# Reading side-chain changes in a minibinder for a Bet v I/major latex protein

The binder covers a patch of strands and adjoining loops on a Bet v I/major latex protein domain-containing protein from Paniceae. This surface mixes leucine and valine side chains with charged residues and a glycine-rich turn. The binder, 84 residues long, lays two helices across it.

Target sequence: MVAGNITEEVTTAVSAELLWKATFAGDESALRKVLAGLIDAVEVKGDGGPGSLFTLKFNPAVGAATVLKSRLAARDSAARVISWDEVVVEGGEVAAEQFKSQVVQVKVEPAGAGGCVAKLTVEYERLDGTPLSPVDQAKLMKGYVGFIKKAEENLVARPGEFA

Starting binder: SLMEKLEEIERILEEELKNAIEIFEEAVDLAFKAVKAGSAKGEEIAREADELSRLYIKIINDLRGAIYEVRKAKALVREMERQQ

All structures and binding effects here are inferred by computation, not observed in experiments. Each variant is compared with the baseline, meaning the best design up to that point. Changes are always in the binder.

## S53→A

S53→A ranks about level with the baseline. The serine, on helix 2, only grazes target R71, and alanine makes no lasting contact, so the hydroxyl seems to contribute little. The baseline stays.

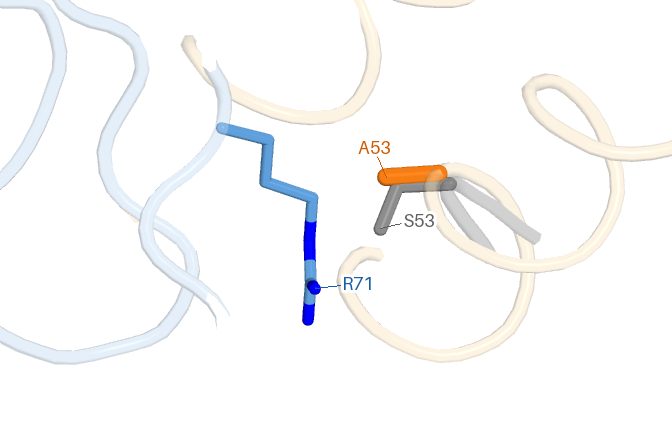
S53→A beside target R71, with the old side chain gray, the new one orange and target residues blue. Only one of the repeated predictions is pictured each time, with dashes for its possible hydrogen bonds; a bond that most other predictions lack is treated as absent in the text.

## F32→I and R64→Q

Together, F32→I and R64→Q are expected to hurt badly. F32, on helix 1, lies against target G46, D47, G51 and S52, where glycines leave backbone accessible to a flat ring. R64, on helix 2, hydrogen-bonds to the backbone of target V87. Isoleucine lacks the ring and glutamine has less reach. Either could explain why the variant has no reliable placement.

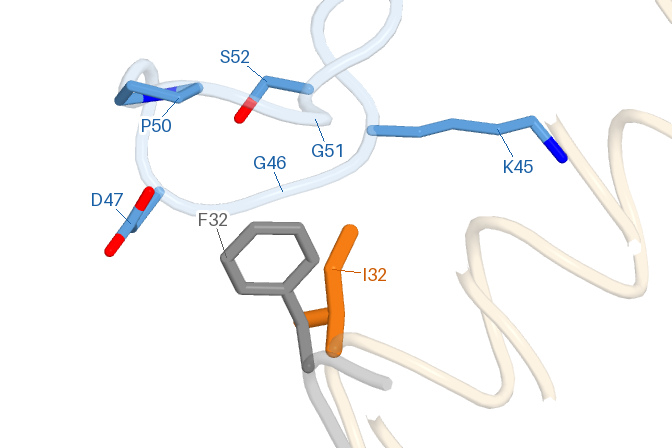
F32→I with target K45, G46, D47 and P50 to S52.

## A40→E

A40→E leaves the ranking essentially unchanged and is not kept. Neither side chain at this helix 2 position keeps contact with the target. Binder F32 loses touch with target G51 and S52, at no evident cost.

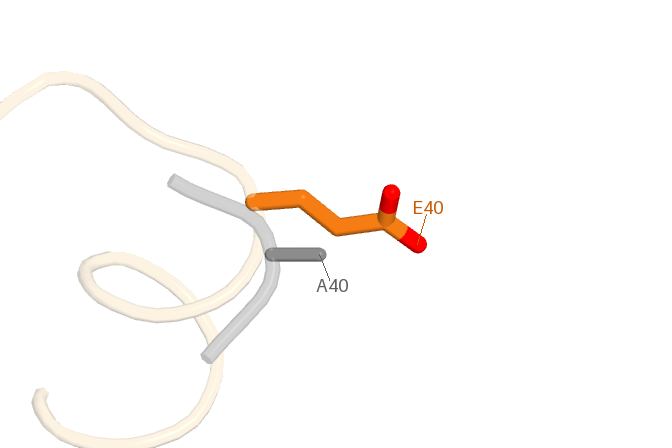
A40→E, with no target residue near enough to draw.

## E25→D, V28→I and Y68→F

The combination of E25→D, V28→I and Y68→F ranks far lower. On helix 1, E25 forms a salt bridge with target K69 and rests against K45 and L53, while V28 also meets target K45. Y68, on helix 2, touches target L127 and D128. The changes look conservative (a shorter acid, an extra carbon, a lost hydroxyl), yet the binding mode becomes uncertain, and no single one can be blamed.

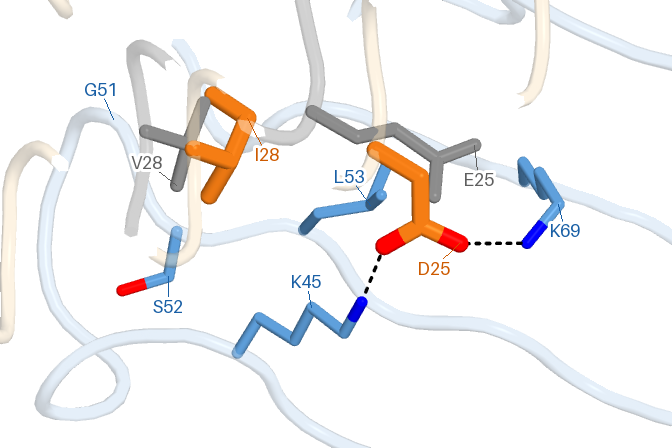
E25→D and V28→I with target K45, G51, S52, L53 and K69.

## N61→D and Y68→M

N61→D with Y68→M comes out far behind in the prediction. N61, on helix 2, sits against target K100, so an acid might seem a natural partner. Methionine, meanwhile, removes the ring that meets target L127 and D128. Without a dependable model of the complex, their effects cannot be separated.

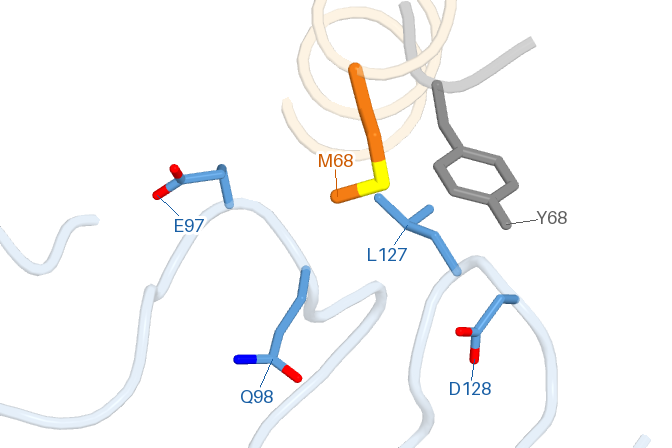
Y68→M with target E97, Q98, L127 and D128.

## D29→E and R54→K

D29→E plus R54→K ranks higher, and both enter the baseline. On helix 1, D29 rests against target K45, which the glutamate only brushes. On helix 2, R54 touches target R71, bringing two positive charges close together. Lysine keeps that contact and is still positive, but the close approach of the charges disappears. Reduced repulsion is a plausible explanation, although neither change is tested alone.

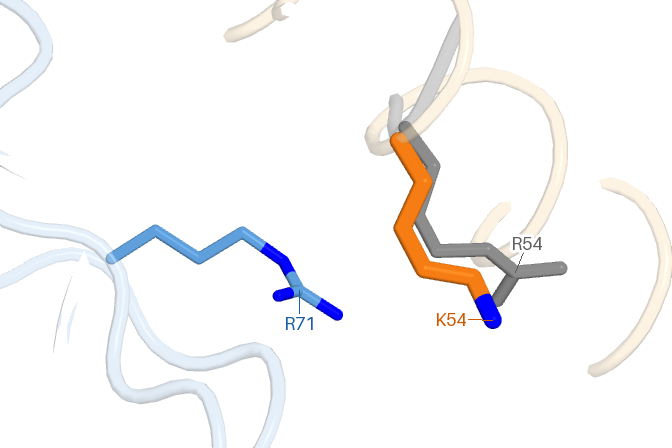
R54→K next to target R71.

## K54→Y and D62→Q

Pairing K54→Y with D62→Q is expected to hurt greatly. Tyrosine puts a bulky ring where a flexible lysine meets target R71, and neutral glutamine cannot reproduce the salt bridge from D62, on helix 2, to target K100. The prediction settles on no clear arrangement, leaving both changes suspect.

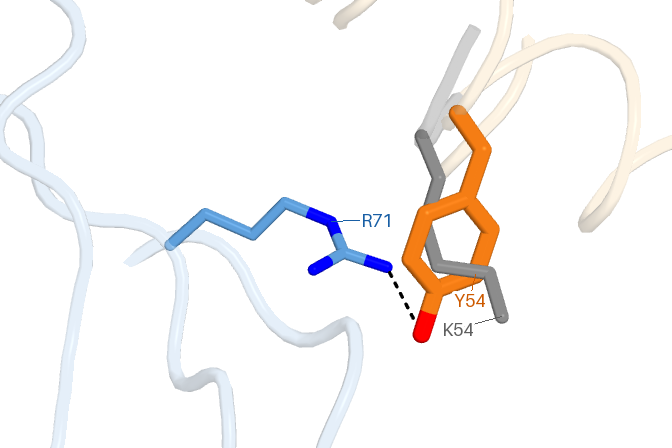
K54→Y next to target R71.

## E25→Q, F32→K and D62→H

With E25→Q, F32→K and D62→H, the design ranks much lower. It gives up the acids paired with target K69 and K100, along with the ring covering the glycine-rich turn. Making the binder more positive probably suits this lysine-bearing surface poorly, but the model is too uncertain to show new contacts.

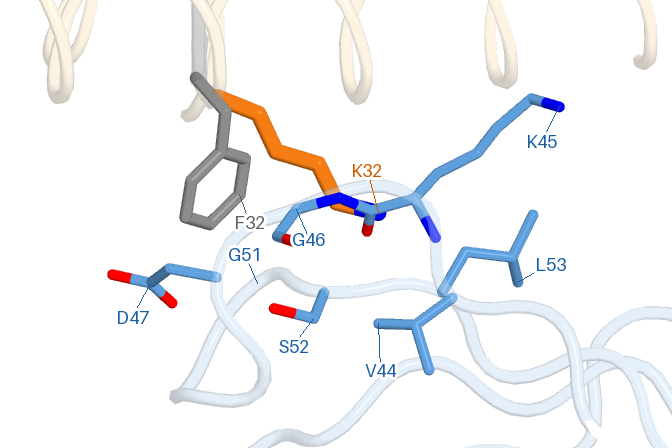
F32→K, with the variant laid onto the earlier design's pose, near target V44 to D47 and G51 to L53.

## E29→Y and F32→K

E29→Y and F32→K together fall far behind in the prediction, with no trustworthy docking. E29 has only a light contact with target K45, so losing the broader contact of binder F32 is the likelier cause. The added tyrosine could also contribute.

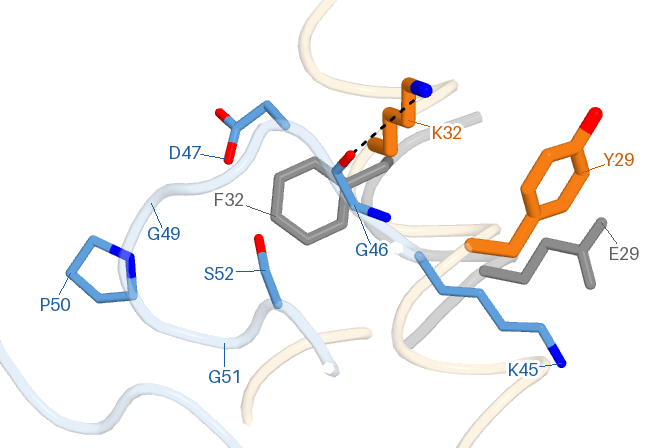
F32→K and E29→Y with target K45 to D47 and G49 to S52.

## A75→E

A75→E is expected to hurt. Neither residue, late in helix 2, holds a contact with the target. Elsewhere, binder D62 loses its salt bridge to target K100, while binder N61 gains a hydrogen bond to that lysine's backbone. The exchange may be unfavorable, but the contacts do not explain how the change causes it.

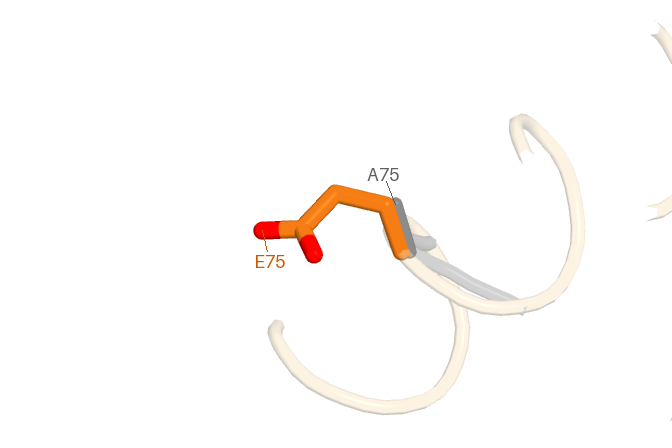
A75→E, with the old binder laid onto the new pose and no target residue close enough to draw.

## D50→E and I57→V

D50→E combined with I57→V ranks far lower. Both sit on helix 2, where D50 forms a salt bridge with target R71 and I57 nestles against target R71, D85 and V87. The longer glutamate loses the bridge, the smaller valine only skims R71, and binder K54 also loses its contact there. This suggests that the fit around the arginine depends on side-chain length as well as chemical class.

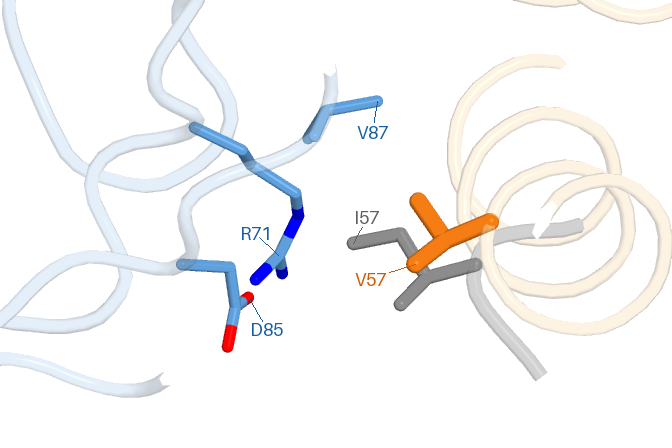
I57→V with target R71, D85 and V87.

## E29→I, S53→N and G65→A

The trio E29→I, S53→N and G65→A comes out well behind in the prediction, by a large margin. The original residues touch target K45, R71 and L127, respectively, and only lightly. Those modest contacts do not explain why the variant cannot be placed with confidence.

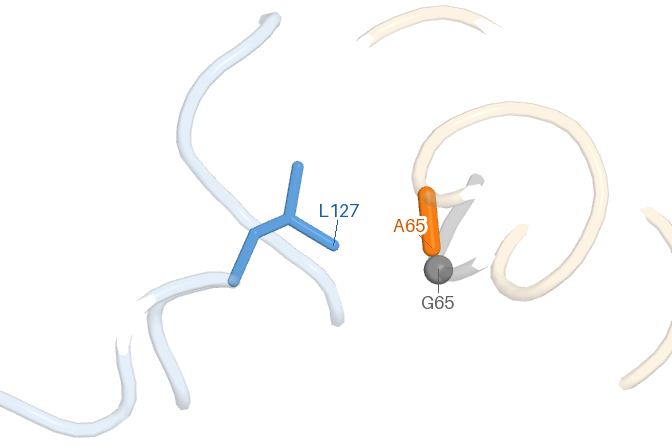
G65→A near target L127.

## R64→E

On its own, R64→E is expected to hurt severely. Arginine donates a hydrogen bond to the backbone of target V87. Glutamate cannot, and instead lies against target E97, another acid. Binder Y68 trades target D128 for E97 and Q98, and the bridge from binder D62 to target K100 gives way to a backbone hydrogen bond from binder N61. R64 therefore appears to hold this end of the interface in position.

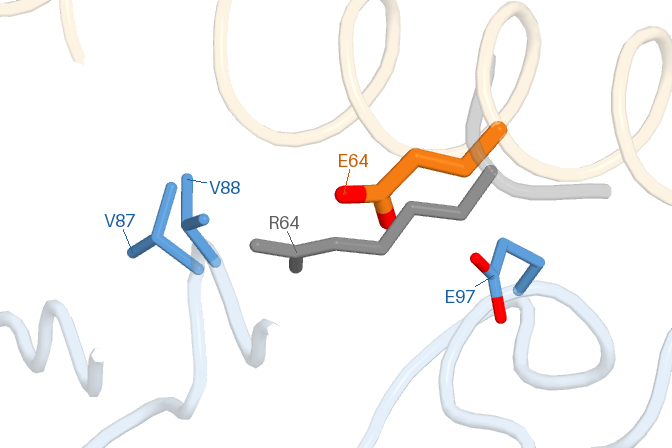
R64→E, with the old binder laid onto the new pose, near target V87, V88 and E97.

## V28→M and F32→K

V28→M alongside F32→K ranks much lower and yields no convincing complex. Compact V28 fits against target K45 and S52, where methionine may be too long. Every variant replacing F32 has fared very poorly, which points to the ring, although each includes other changes.

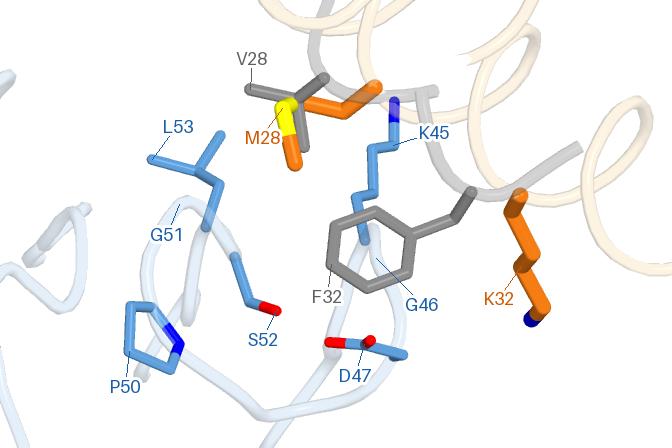
V28→M and F32→K with target K45 to D47 and P50 to L53.

## G65→K and I67→L

G65→K with I67→L comes out behind in the prediction. Where glycine scarcely reaches target L127, lysine lies against it and hydrogen-bonds to its backbone. Position 67, also on helix 2, stays off the target. The added contacts bring no net benefit, perhaps because lysine adds positive charge near target K100, or because the leucine has a cost of its own.

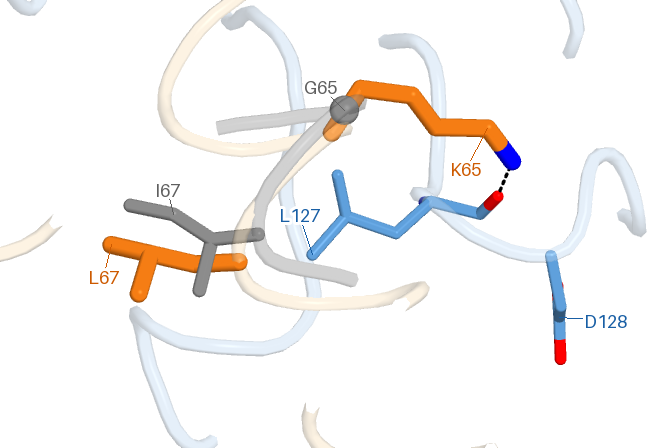
G65→K and I67→L with target L127 and D128.

## G65→V, A73→L and A75→E

G65→V, A73→L and A75→E are jointly expected to help, and all three join the baseline. Valine reaches both target K100 and L127, offering a compact, uncharged surface to their hydrocarbon portions. The other two helix 2 positions make no persistent target contact. Valine is the likeliest contributor, especially as A75→E ranks lower alone, but its effect is not isolated.

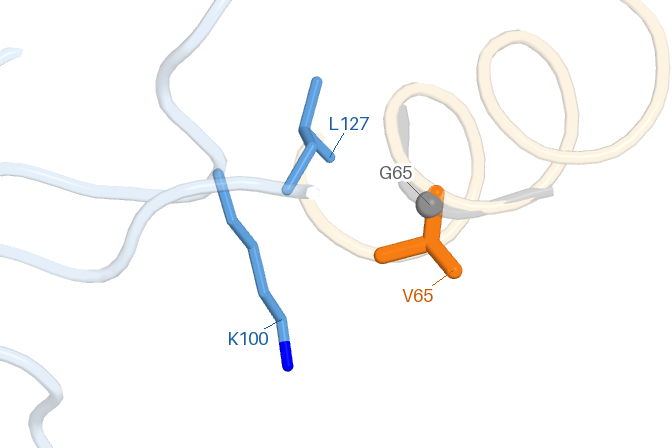
G65→V with target K100 and L127.

## K54→D

K54→D ranks lower, so lysine stays. The aspartate does form a salt bridge with target R71, but binder D50 loses its own bridge to that arginine, and binder I57 loses contact with target D85. The new charge pair seems merely to replace an existing one while loosening the nearby packing.

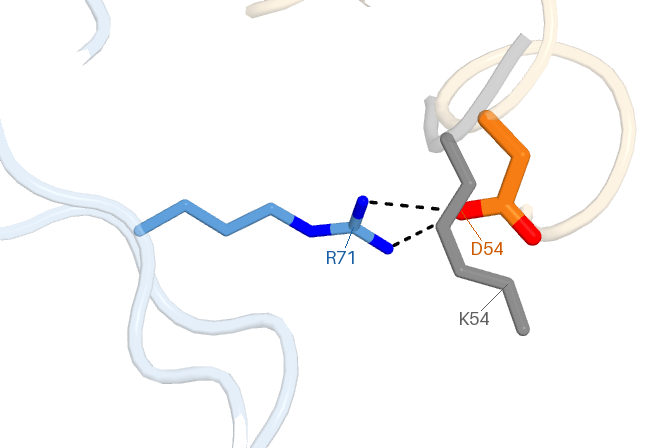
K54→D next to target R71.

## A31→Q

A31→Q comes out ahead in the prediction and is carried forward. Alanine, on helix 1, has no sustained target contact, whereas the longer glutamine just reaches target P50 and G51. It may extend coverage of the turn beside binder F32, though so light a contact is only a tentative explanation.

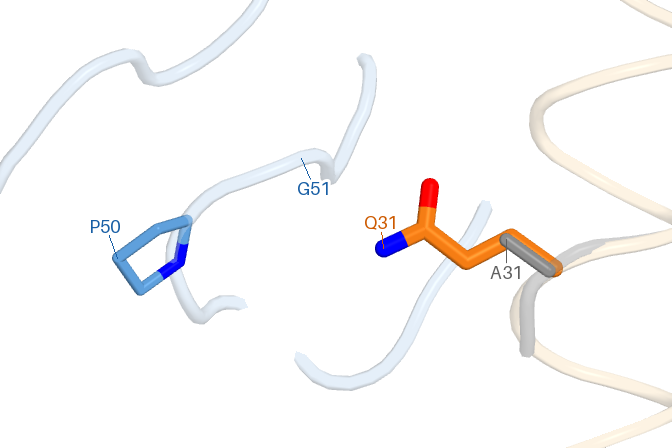
A31→Q with target P50 and G51.

## What the target wants from a binder

The best design carries D29→E, A31→Q, R54→K, G65→V, A73→L and A75→E. It ranks far higher than the start, and its interface is predicted with confidence.

Final binder: SLMEKLEEIERILEEELKNAIEIFEEAVELQFKAVKAGSAKGEEIAREADELSKLYIKIINDLRVAIYEVRKLKELVREMERQQ

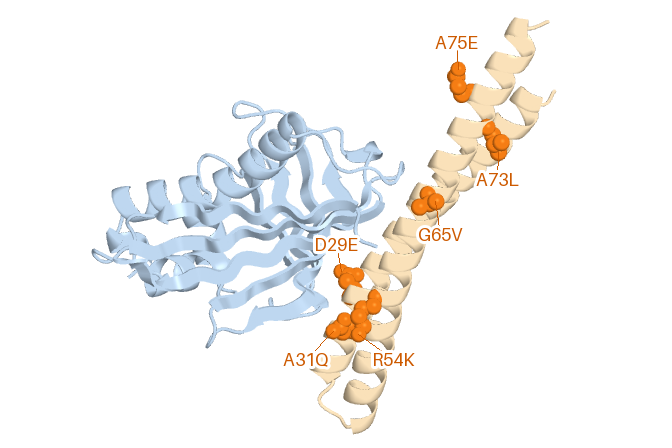
The final complex, with the target pale blue, the binder pale orange and side chains that differ from the start shown as orange spheres.

On helix 1, the predictions favor hydrophobic I21 against target V88 and aromatic F24 against target L53, R71 and V87, though neither is varied here. Acidic E25 bridges target K45 and K69 in the final model, with binder V28 and E29 also meeting K45. The glycine-rich turn appears to suit the flat ring of binder F32, with Q31 beside it.

On helix 2, the predictions favor surrounding target R71 with a short acid at 50, lysine at 54 and isoleucine at 57. They also favor R64 as a hydrogen-bond donor to the backbone of target V87. Binder N61, V65 and Y68 supply an amide, a small hydrophobe and a ring for the patch formed by target K100, L127 and D128.

The clearest things to avoid, on these predictions, are acids at binder positions 64 and 54. Replacing F32 or resizing D50 and I57 also looks risky, although that evidence comes from combined changes. A new salt bridge or hydrogen bond is worth judging together with the contacts it displaces.